# Designing a minibinder for an HxlR-family regulator

The target is a bacterial transcriptional regulator of the HxlR family.

Target sequence: MSEPMTKQPANQAAAPAEDKRLKAQDKTYSSPMELTLEVVGGKWKSLLVYHLMEAPLRFSELRRQVPGITEKMLTQQLRELERDGIVSRTVFPEVPPRVEYVATEHGRTLKPVLEAMCHWGRHHWQQRTP

Starting binder: SAKEEAEKGLMEYFDQFMKELKKLEKELAKAGKGKKAAVEEKIDKLYVQADKEYDKFEDTMEALDQ

Co-folded model of the target and the binder:
């Protein structure tokens, strides 16, 4: 038995071209970007995940961090993030009881994406006010 | 005292909250696709109400400590 190959170059060239449309259940995606946007697309979800990566937050605390979001919209956004496995809820059995939201381990893998969005936003802002 | 009465009320609320949550979680586990969203909405409203009760209790206890 020969010694196995122990590594591949980390910066290997891009995979061969193939159909970039992704399929899930009954839906075909035009690119992996579309999948990302389903999870954190729109104004609210990426902002919510960004804040929840910094610390667990109660519903009211999170609402204050994202001015302009309504209670109904925040409720809906958090439900969708929980359904996608990005955010979870925890009830602490205290007196008074406390309910917190937190980014899951999977949700934390969005960190480089969200940081890139923040970096680009800062750079864009500087262009607007030279 | 007013503090003891507020704490008793919160404990009663918490018991009711946990019972309702467990009931709704069982309903969600058994729900078909067409009913999951309605049960999820009830659960979400329960959590939002709990957050409001948390703030209300904290405000009450702070006022009583003054």
């Amino acid at each position: 038995m020969s010694e196995p190959m122990t590594k591949q170059p980390a910066n290997q060239a891009a995979a061969p071209a193939e159909d970039k449309r992704l399929k899930a259940q009954d839906k075909t995606y035009s690119s992996p970007m579309e999948l990302t946007l389903e999870v954190v697309g729109g104004k609210w979800k990426s902002l919510l995940v960004y804040h929840l990566m910094e610390a667990p937050l109660r519903f009211s605390e999170l609402r204050r961090q994202v001015p302009g979001i309504t209670e109904k919209m925040l409720t809906q956004q958090l439900r969708e993030l929980e359904r996608d496995g990005i955010v979870s809820r925890t009830v602490f059995p205290e007196v008074p009881p406390r309910v917190e939201y937190v980014a899951t381990e999977h949700g934390r893998t969005l960190k480089p994406v969200l940081e890139a969005m923040c970096h680009w936003g800062r750079h864009h802002w500087q262009q607007r006010t030279p | 005292s007013a503090k003891e009465e507020a704490e008793k009320g919160l404990m009663e609320y918490f018991d009711q909250f946990m019972k309702e949550l467990k009931k709704l979680e069982k309903e969600l586990a058994k729900a078909g696709k067409g009913k999951k969203a309605a049960v999820e909405e009830k659960i979400d409203k329960l959590y939002v109400q709990a957050d409001k009760e948390y703030d209300k209790f904290e405000d009450t206890m702070e006022a009583l400590d003054q």

All structures and binding outcomes here are computed predictions, not measurements.

## Helix 2 and the target's arginines

The first mutant, p.Glu40Lys, ranks about level with the starting binder, which remains the parent sequence, the design on which further swaps are made. Glu40, in the binder's second helix, lies against target Arg79 and forms a salt bridge with target Arg83. Lysine only grazes Arg79, so that bridge appears dispensable in this setting.

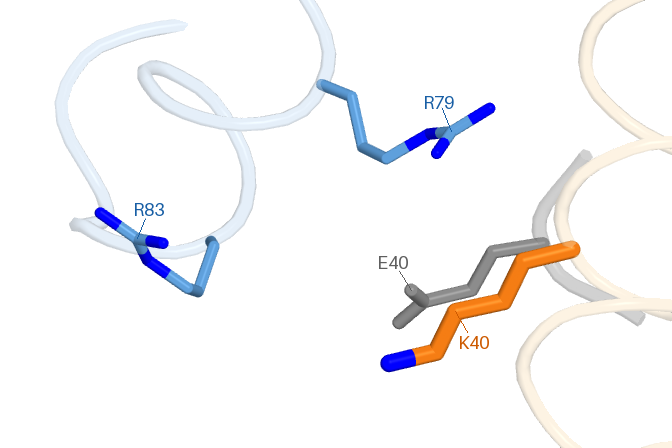
The p.Glu40Lys swap beside target Arg79 and Arg83, with the old side chain gray, the new one orange and target residues blue. Throughout, dashed lines are the polar contacts of just the one model drawn; the text counts only contacts that most of the models share.

Combining p.Glu40Thr, p.Tyr54Phe and p.Glu58Asp makes predicted binding far weaker. In the parent sequence, Tyr54 rests against target Arg58, Pro96, Pro97 and Arg98, while Glu58 just reaches Pro96. The swaps remove the charge at 40 and the hydroxyl at 54, and shorten the acid at 58. The mutant cannot be placed reliably, leaving the cause unresolved.

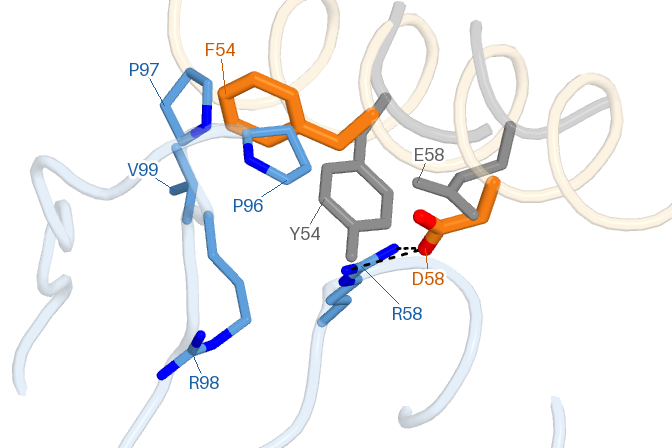
The p.Tyr54Phe and p.Glu58Asp swaps near target Arg58 and Pro96 to Val99.

A mutant carrying p.Tyr47Ile, p.Val48Tyr, p.Ala50Met and p.Asp51Trp ranks far worse. Binder Tyr47 normally meets target Arg89, Val91 and Val99, and Val48 meets target Phe59 and Glu71. Binder Asp51 pairs with target Arg58 and hydrogen-bonds to Ser60. Tryptophan cannot reproduce that compact polar network, a plausible cost, although the new arrangement is uncertain and no swap is isolated.

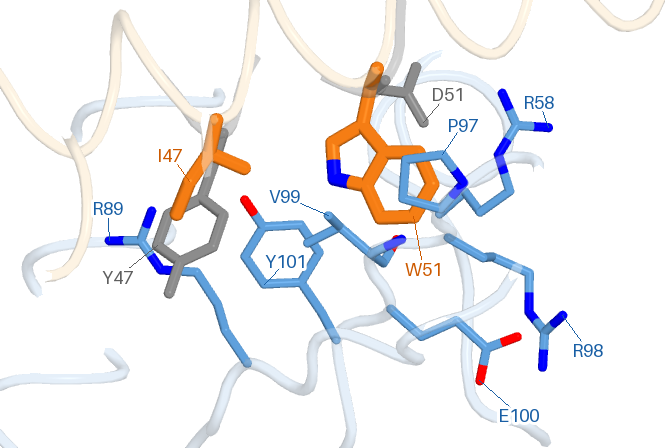
The p.Asp51Trp and p.Tyr47Ile swaps overlaid on the parent pose, near target Arg58, Arg89 and Val99.

With p.Asp44Asn, p.Asp51Ala and p.Phe57His, the design is expected to be a much weaker binder. The swaps neutralize binder Asp44, which bridges to target Arg79 and Arg89, along with Asp51, and put a more polar ring where Phe57 meets target Pro96. No dependable structure emerges, but losing two acids opposite several arginines probably hurts.

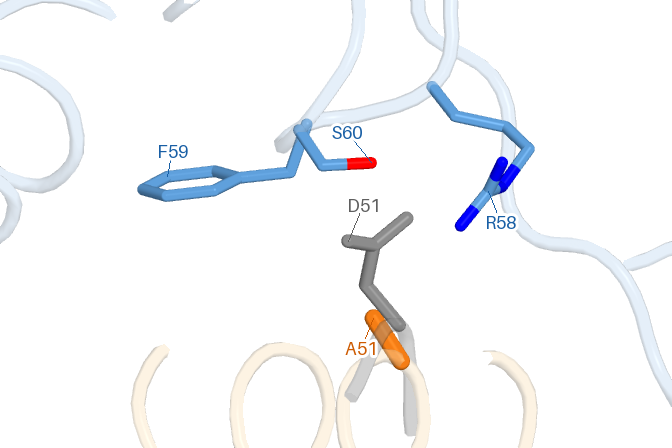
The p.Asp51Ala swap overlaid on the parent pose, with target Arg58, Phe59 and Ser60.

On its own, p.Ile43Trp has a large negative predicted effect. Binder Ile43 only brushes target Arg79 and Arg89, so there is little direct contact to lose. The bulky indole may crowd nearby salt bridges or disturb the binder's own helices, but its position is too uncertain to tell.

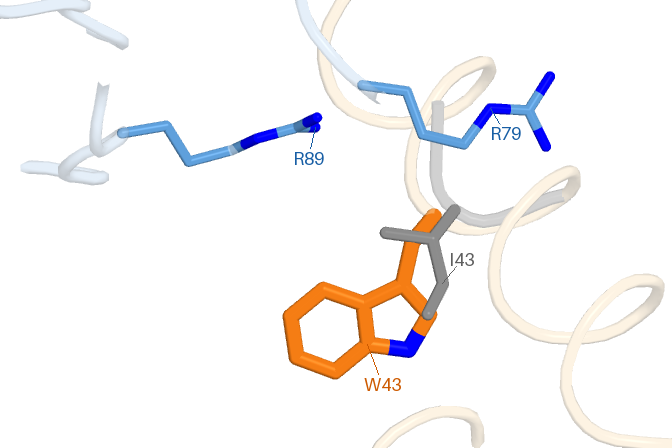
The p.Ile43Trp swap beside target Arg79 and Arg89.

## The target's proline-rich loop and neighboring surface

The mutant with p.Phe14Trp, p.Asp44Trp, p.Ala50Gln and p.Phe57Arg is predicted to bind more weakly. Binder Trp14, Gln50 and Arg57 gain hydrogen bonds to the target backbone at Glu94, Pro97 and Val95, respectively. Trp44 spreads over a target patch including Leu78, Glu82 and Tyr101, but gives up the aspartate's salt bridges to Arg79 and Arg89. Broader contact may be poor compensation for lost charge pairing.

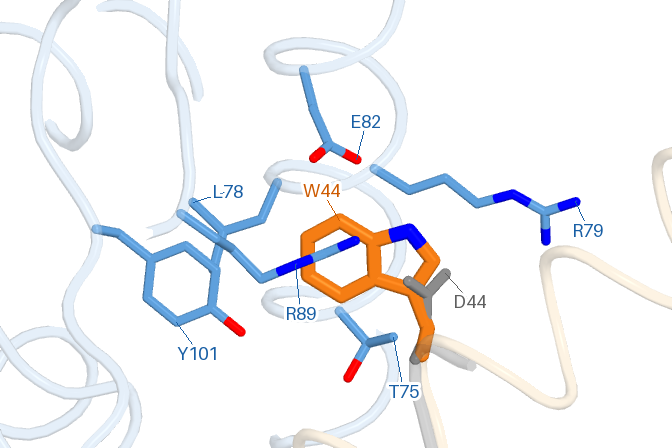
The p.Asp44Trp swap among target Thr75, Leu78, Arg79, Glu82, Arg89 and Tyr101.

Predicted binding is stronger with p.Glu58Gln, and this mutant becomes the parent sequence. The glutamate only skims target Pro96, and glutamine has no lasting partner on the target. Elsewhere, binder Phe14 gains contact with target Val95, and Glu40 adds a salt bridge to target Arg79. Removing a charge beside a nonpolar proline may help the interface settle, so the benefit looks indirect.

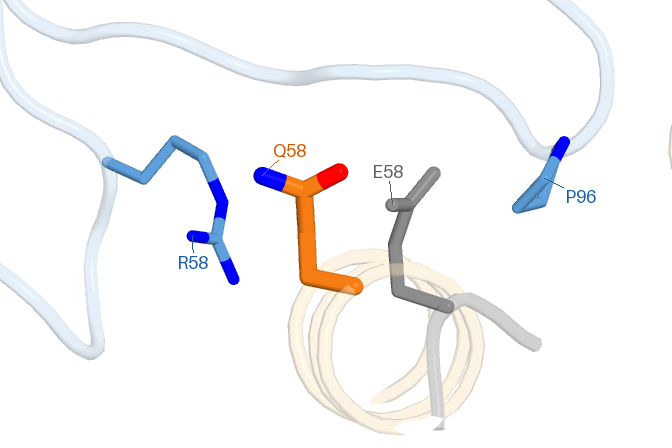
The p.Glu58Gln swap near target Arg58 and Pro96.

Together, p.Asp44Gln, p.Asp51Ala, p.Tyr54Lys and p.Asp55Tyr rank far worse than the new parent sequence. Binder Asp55 pairs with target Arg58 and Arg64, and its charge disappears along with those of Asp44 and Asp51. Lysine also replaces the ring beside target Arg58 with a positive charge. An electrostatic mismatch is a reasonable inference, though there is no trustworthy pose to confirm it.

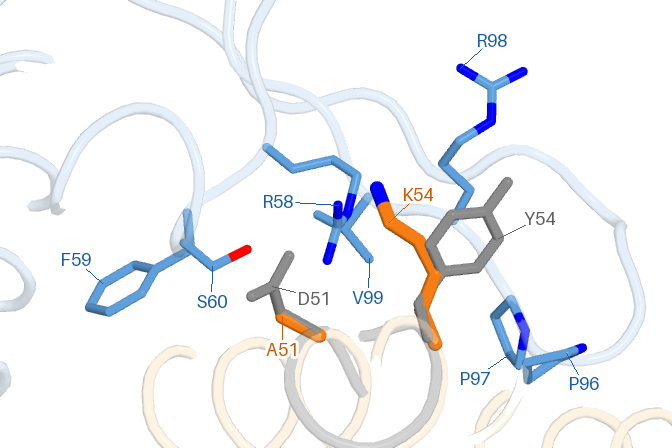
The p.Tyr54Lys and p.Asp51Ala swaps overlaid on the parent pose, near target Arg58, Ser60 and Pro96 to Val99.

## Around target Arg79 and Val91

The single swap p.Glu40Asp gives much weaker predicted binding. Binder Glu40 now bridges to both target Arg79 and Arg83, whereas aspartate makes only glancing contact with Arg79. The charge is unchanged, but a side chain shorter by one methylene seems unable to reach its partners.

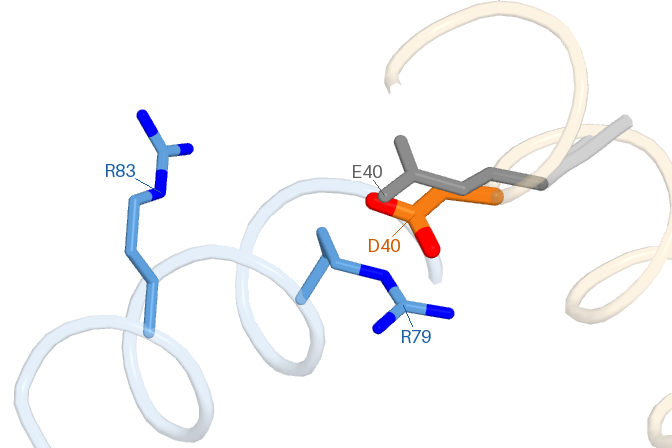
The p.Glu40Asp swap with target Arg79 and Arg83.

The predicted effect of p.Phe14Tyr, p.Phe17Met, p.Tyr47Asp and p.Tyr54Met is strongly negative. Between them, the original rings cover target Val91, Val99 and much of the loop from Pro93 to Pro97. Such nonpolar surfaces suit aromatic side chains, so removing three rings and adding a charge probably spoils the fit. The new contacts cannot be established.

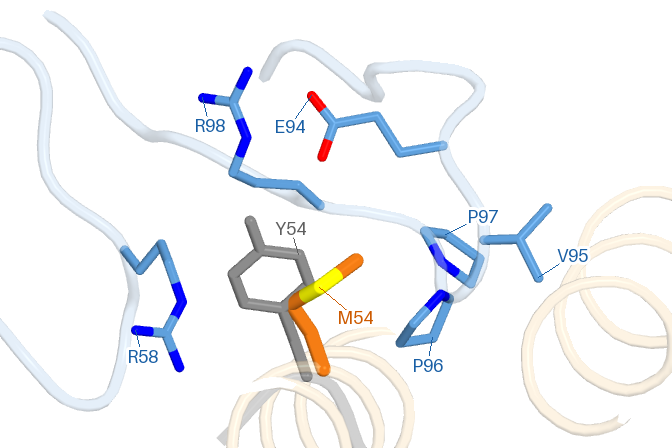
The p.Tyr54Met swap overlaid on the parent pose, with target Arg58 and Glu94 to Arg98.

Next, p.Glu40Arg ranks far worse. Arginine loses the bridges to target Arg79 and Arg83 without finding another partner, and binder Tyr13, Phe14 and Phe17 lose contacts with the target loop. Repulsion alone is an inadequate explanation, since lysine is tolerated here in the starting binder. Arginine's shape may matter, or the current parent sequence, with its added bridge, may have more to lose.

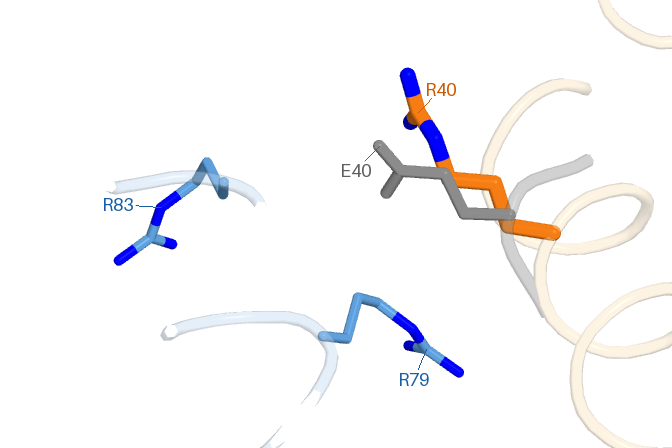
The p.Glu40Arg swap with target Arg79 and Arg83.

## The middle of helix 2

A mutant combining p.Glu25Gln, p.Ile43Leu and p.Ala50Met is predicted to bind more tightly, and all three swaps enter the parent sequence. Binder position 25 stays off the target, and position 43 remains marginal. Ala50 scarcely reaches target Pro97 and Val99, but the longer, flexible methionine settles against both. In the first helix, binder Met18 gains target Val91 and Pro93, while Leu10, Met11 and Tyr13 lose loop contacts. Filling nonpolar space at position 50 is a plausible contribution, though it is never tested alone.

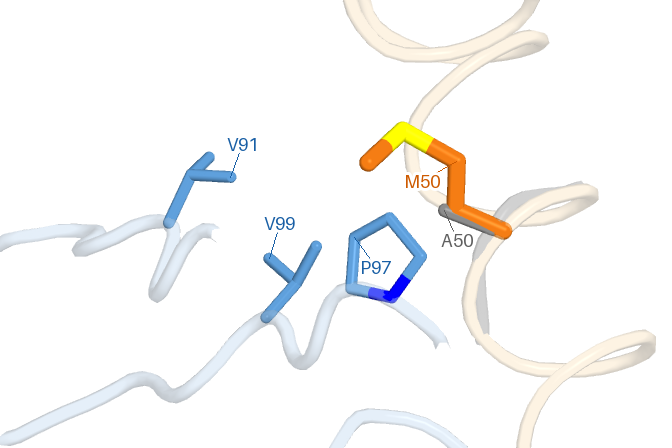
The p.Ala50Met swap beside target Val91, Pro97 and Val99.

With p.Asp55Ser, predicted binding becomes far weaker. Serine hydrogen-bonds to target Arg58 and Ser60 but cannot keep the aspartate's salt bridge to Arg58. Binder Met18 also loses its hold on target Val91, Pro93 and Pro97. A neutral hydrogen bond appears to be a poor substitute for a charged pair here.

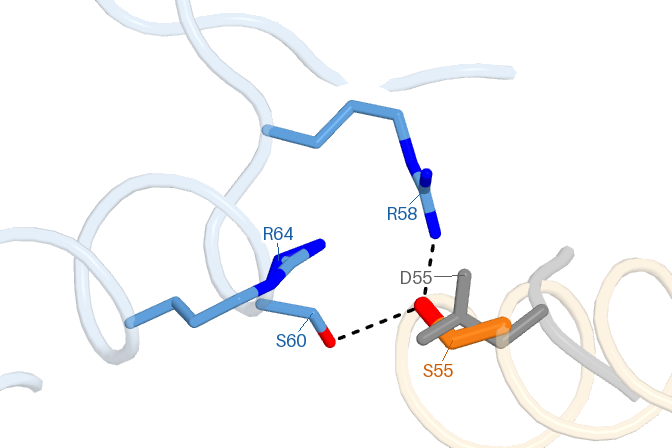
The p.Asp55Ser swap near target Arg58, Ser60 and Arg64.

Introducing p.Tyr47Phe, p.Asp51Glu and p.Lys52Tyr yields a mutant that ranks far worse. Binder position 47 loses its hydroxyl, and position 52 loses the charge that pairs with target Glu71. Glutamate at 51 may be too long for the network around target Arg58 and Ser60. Without a reliable complex, these possibilities cannot be separated.

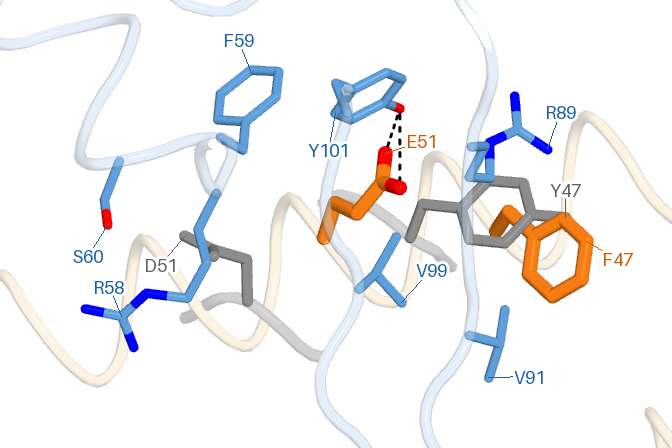
The p.Asp51Glu and p.Tyr47Phe swaps near target Arg58, Ser60, Arg89 and Val91.

The mutant bearing p.Glu41Ala, p.Tyr47Phe, p.Met50Phe and p.Ala63Glu is expected to be a far weaker binder. Binder positions 41 and 63 do not engage the target before or after. Phe47 keeps target Arg89 and Val99 but loses Val91, and Phe50 keeps Val99 but loses Pro97. Binder Met18 also parts from target Val91 and Pro93. A rigid ring may fit less well than methionine, though the other swaps could contribute.

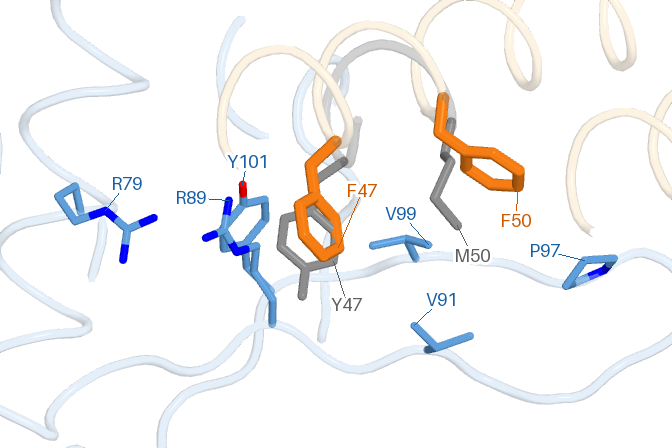
The p.Tyr47Phe and p.Met50Phe swaps near target Arg89, Val91, Pro97 and Val99.

## Helix 1 and the target loop

The predicted effect of p.Glu7Val, p.Leu10His, p.Asp15Lys and p.Glu41Lys is positive, making this mutant the parent sequence. None of these positions keeps a hold on the target before or after. Elsewhere, binder Met11 regains target Val95, Glu40 regains its bridge to target Arg79, and Asp51 hydrogen-bonds to the backbone of target Phe59. The contacts do not reveal how the swaps bring this about.

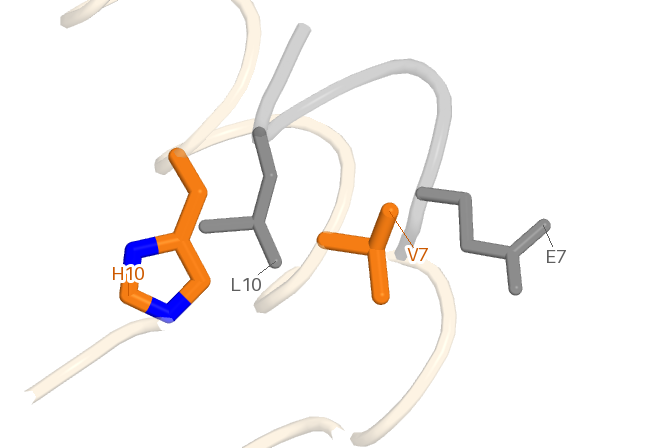
The p.Glu7Val and p.Leu10His swaps, with no target residue near enough to draw.

With p.Phe14Leu, the binder is predicted to bind more weakly. Phenylalanine lies across target Val95, Pro96 and Pro97, whereas leucine meets Pro93, Glu94 and Pro97. Binder Met18 loses target Pro97, and Glu40 loses its bridge to target Arg79. A flat aromatic face probably suits the adjacent proline rings better than a branched side chain does.

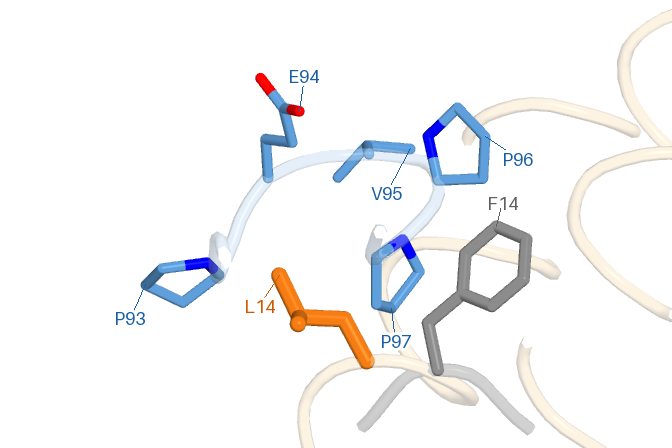
The p.Phe14Leu swap beside target Pro93 to Pro97.

## The whole interface

The best design carries p.Glu7Val, p.Leu10His, p.Asp15Lys, p.Glu25Gln, p.Glu41Lys, p.Ile43Leu, p.Ala50Met and p.Glu58Gln. It ranks far better than the starting binder, and its interface is modelled with confidence.

Final binder: SAKEEAVKGHMEYFKQFMKELKKLQKELAKAGKGKKAAVEKKLDKLYVQMDKEYDKFQDTMEALDQ

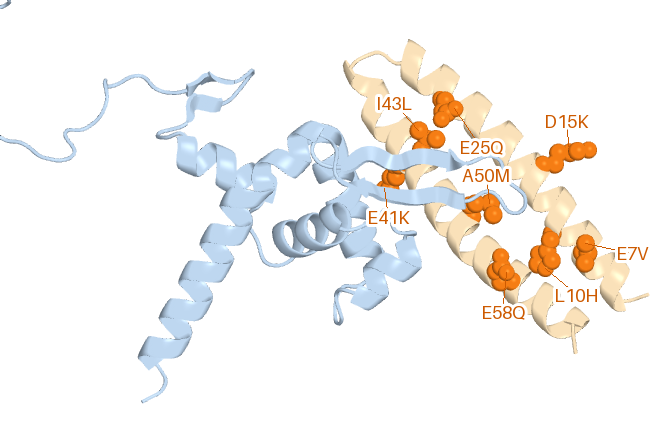
The final complex, with the target pale blue, the binder pale orange and side chains that differ from the start as orange spheres.

The predictions favor a binder that presents acids to the target's arginines: Asp44 to Arg79 and Arg89, and Asp51 and Asp55 to Arg58. Support for Asp55 comes from a single swap, while that for Asp44 and Asp51 comes from contacts and combined swaps. At binder position 40, glutamate is preferred to aspartate or arginine, although lysine is tolerated in the starting sequence.

They also favor nonpolar cover for the target's prolines and valines, with aromatic rings at binder positions 14, 47 and 54 and, more tentatively, a flexible methionine at 50. Neutral glutamine is preferred to glutamate at binder position 58. The changes to avoid are stripping out the paired acids, trading those rings for nonaromatic side chains, and placing a residue as bulky as tryptophan at binder position 43.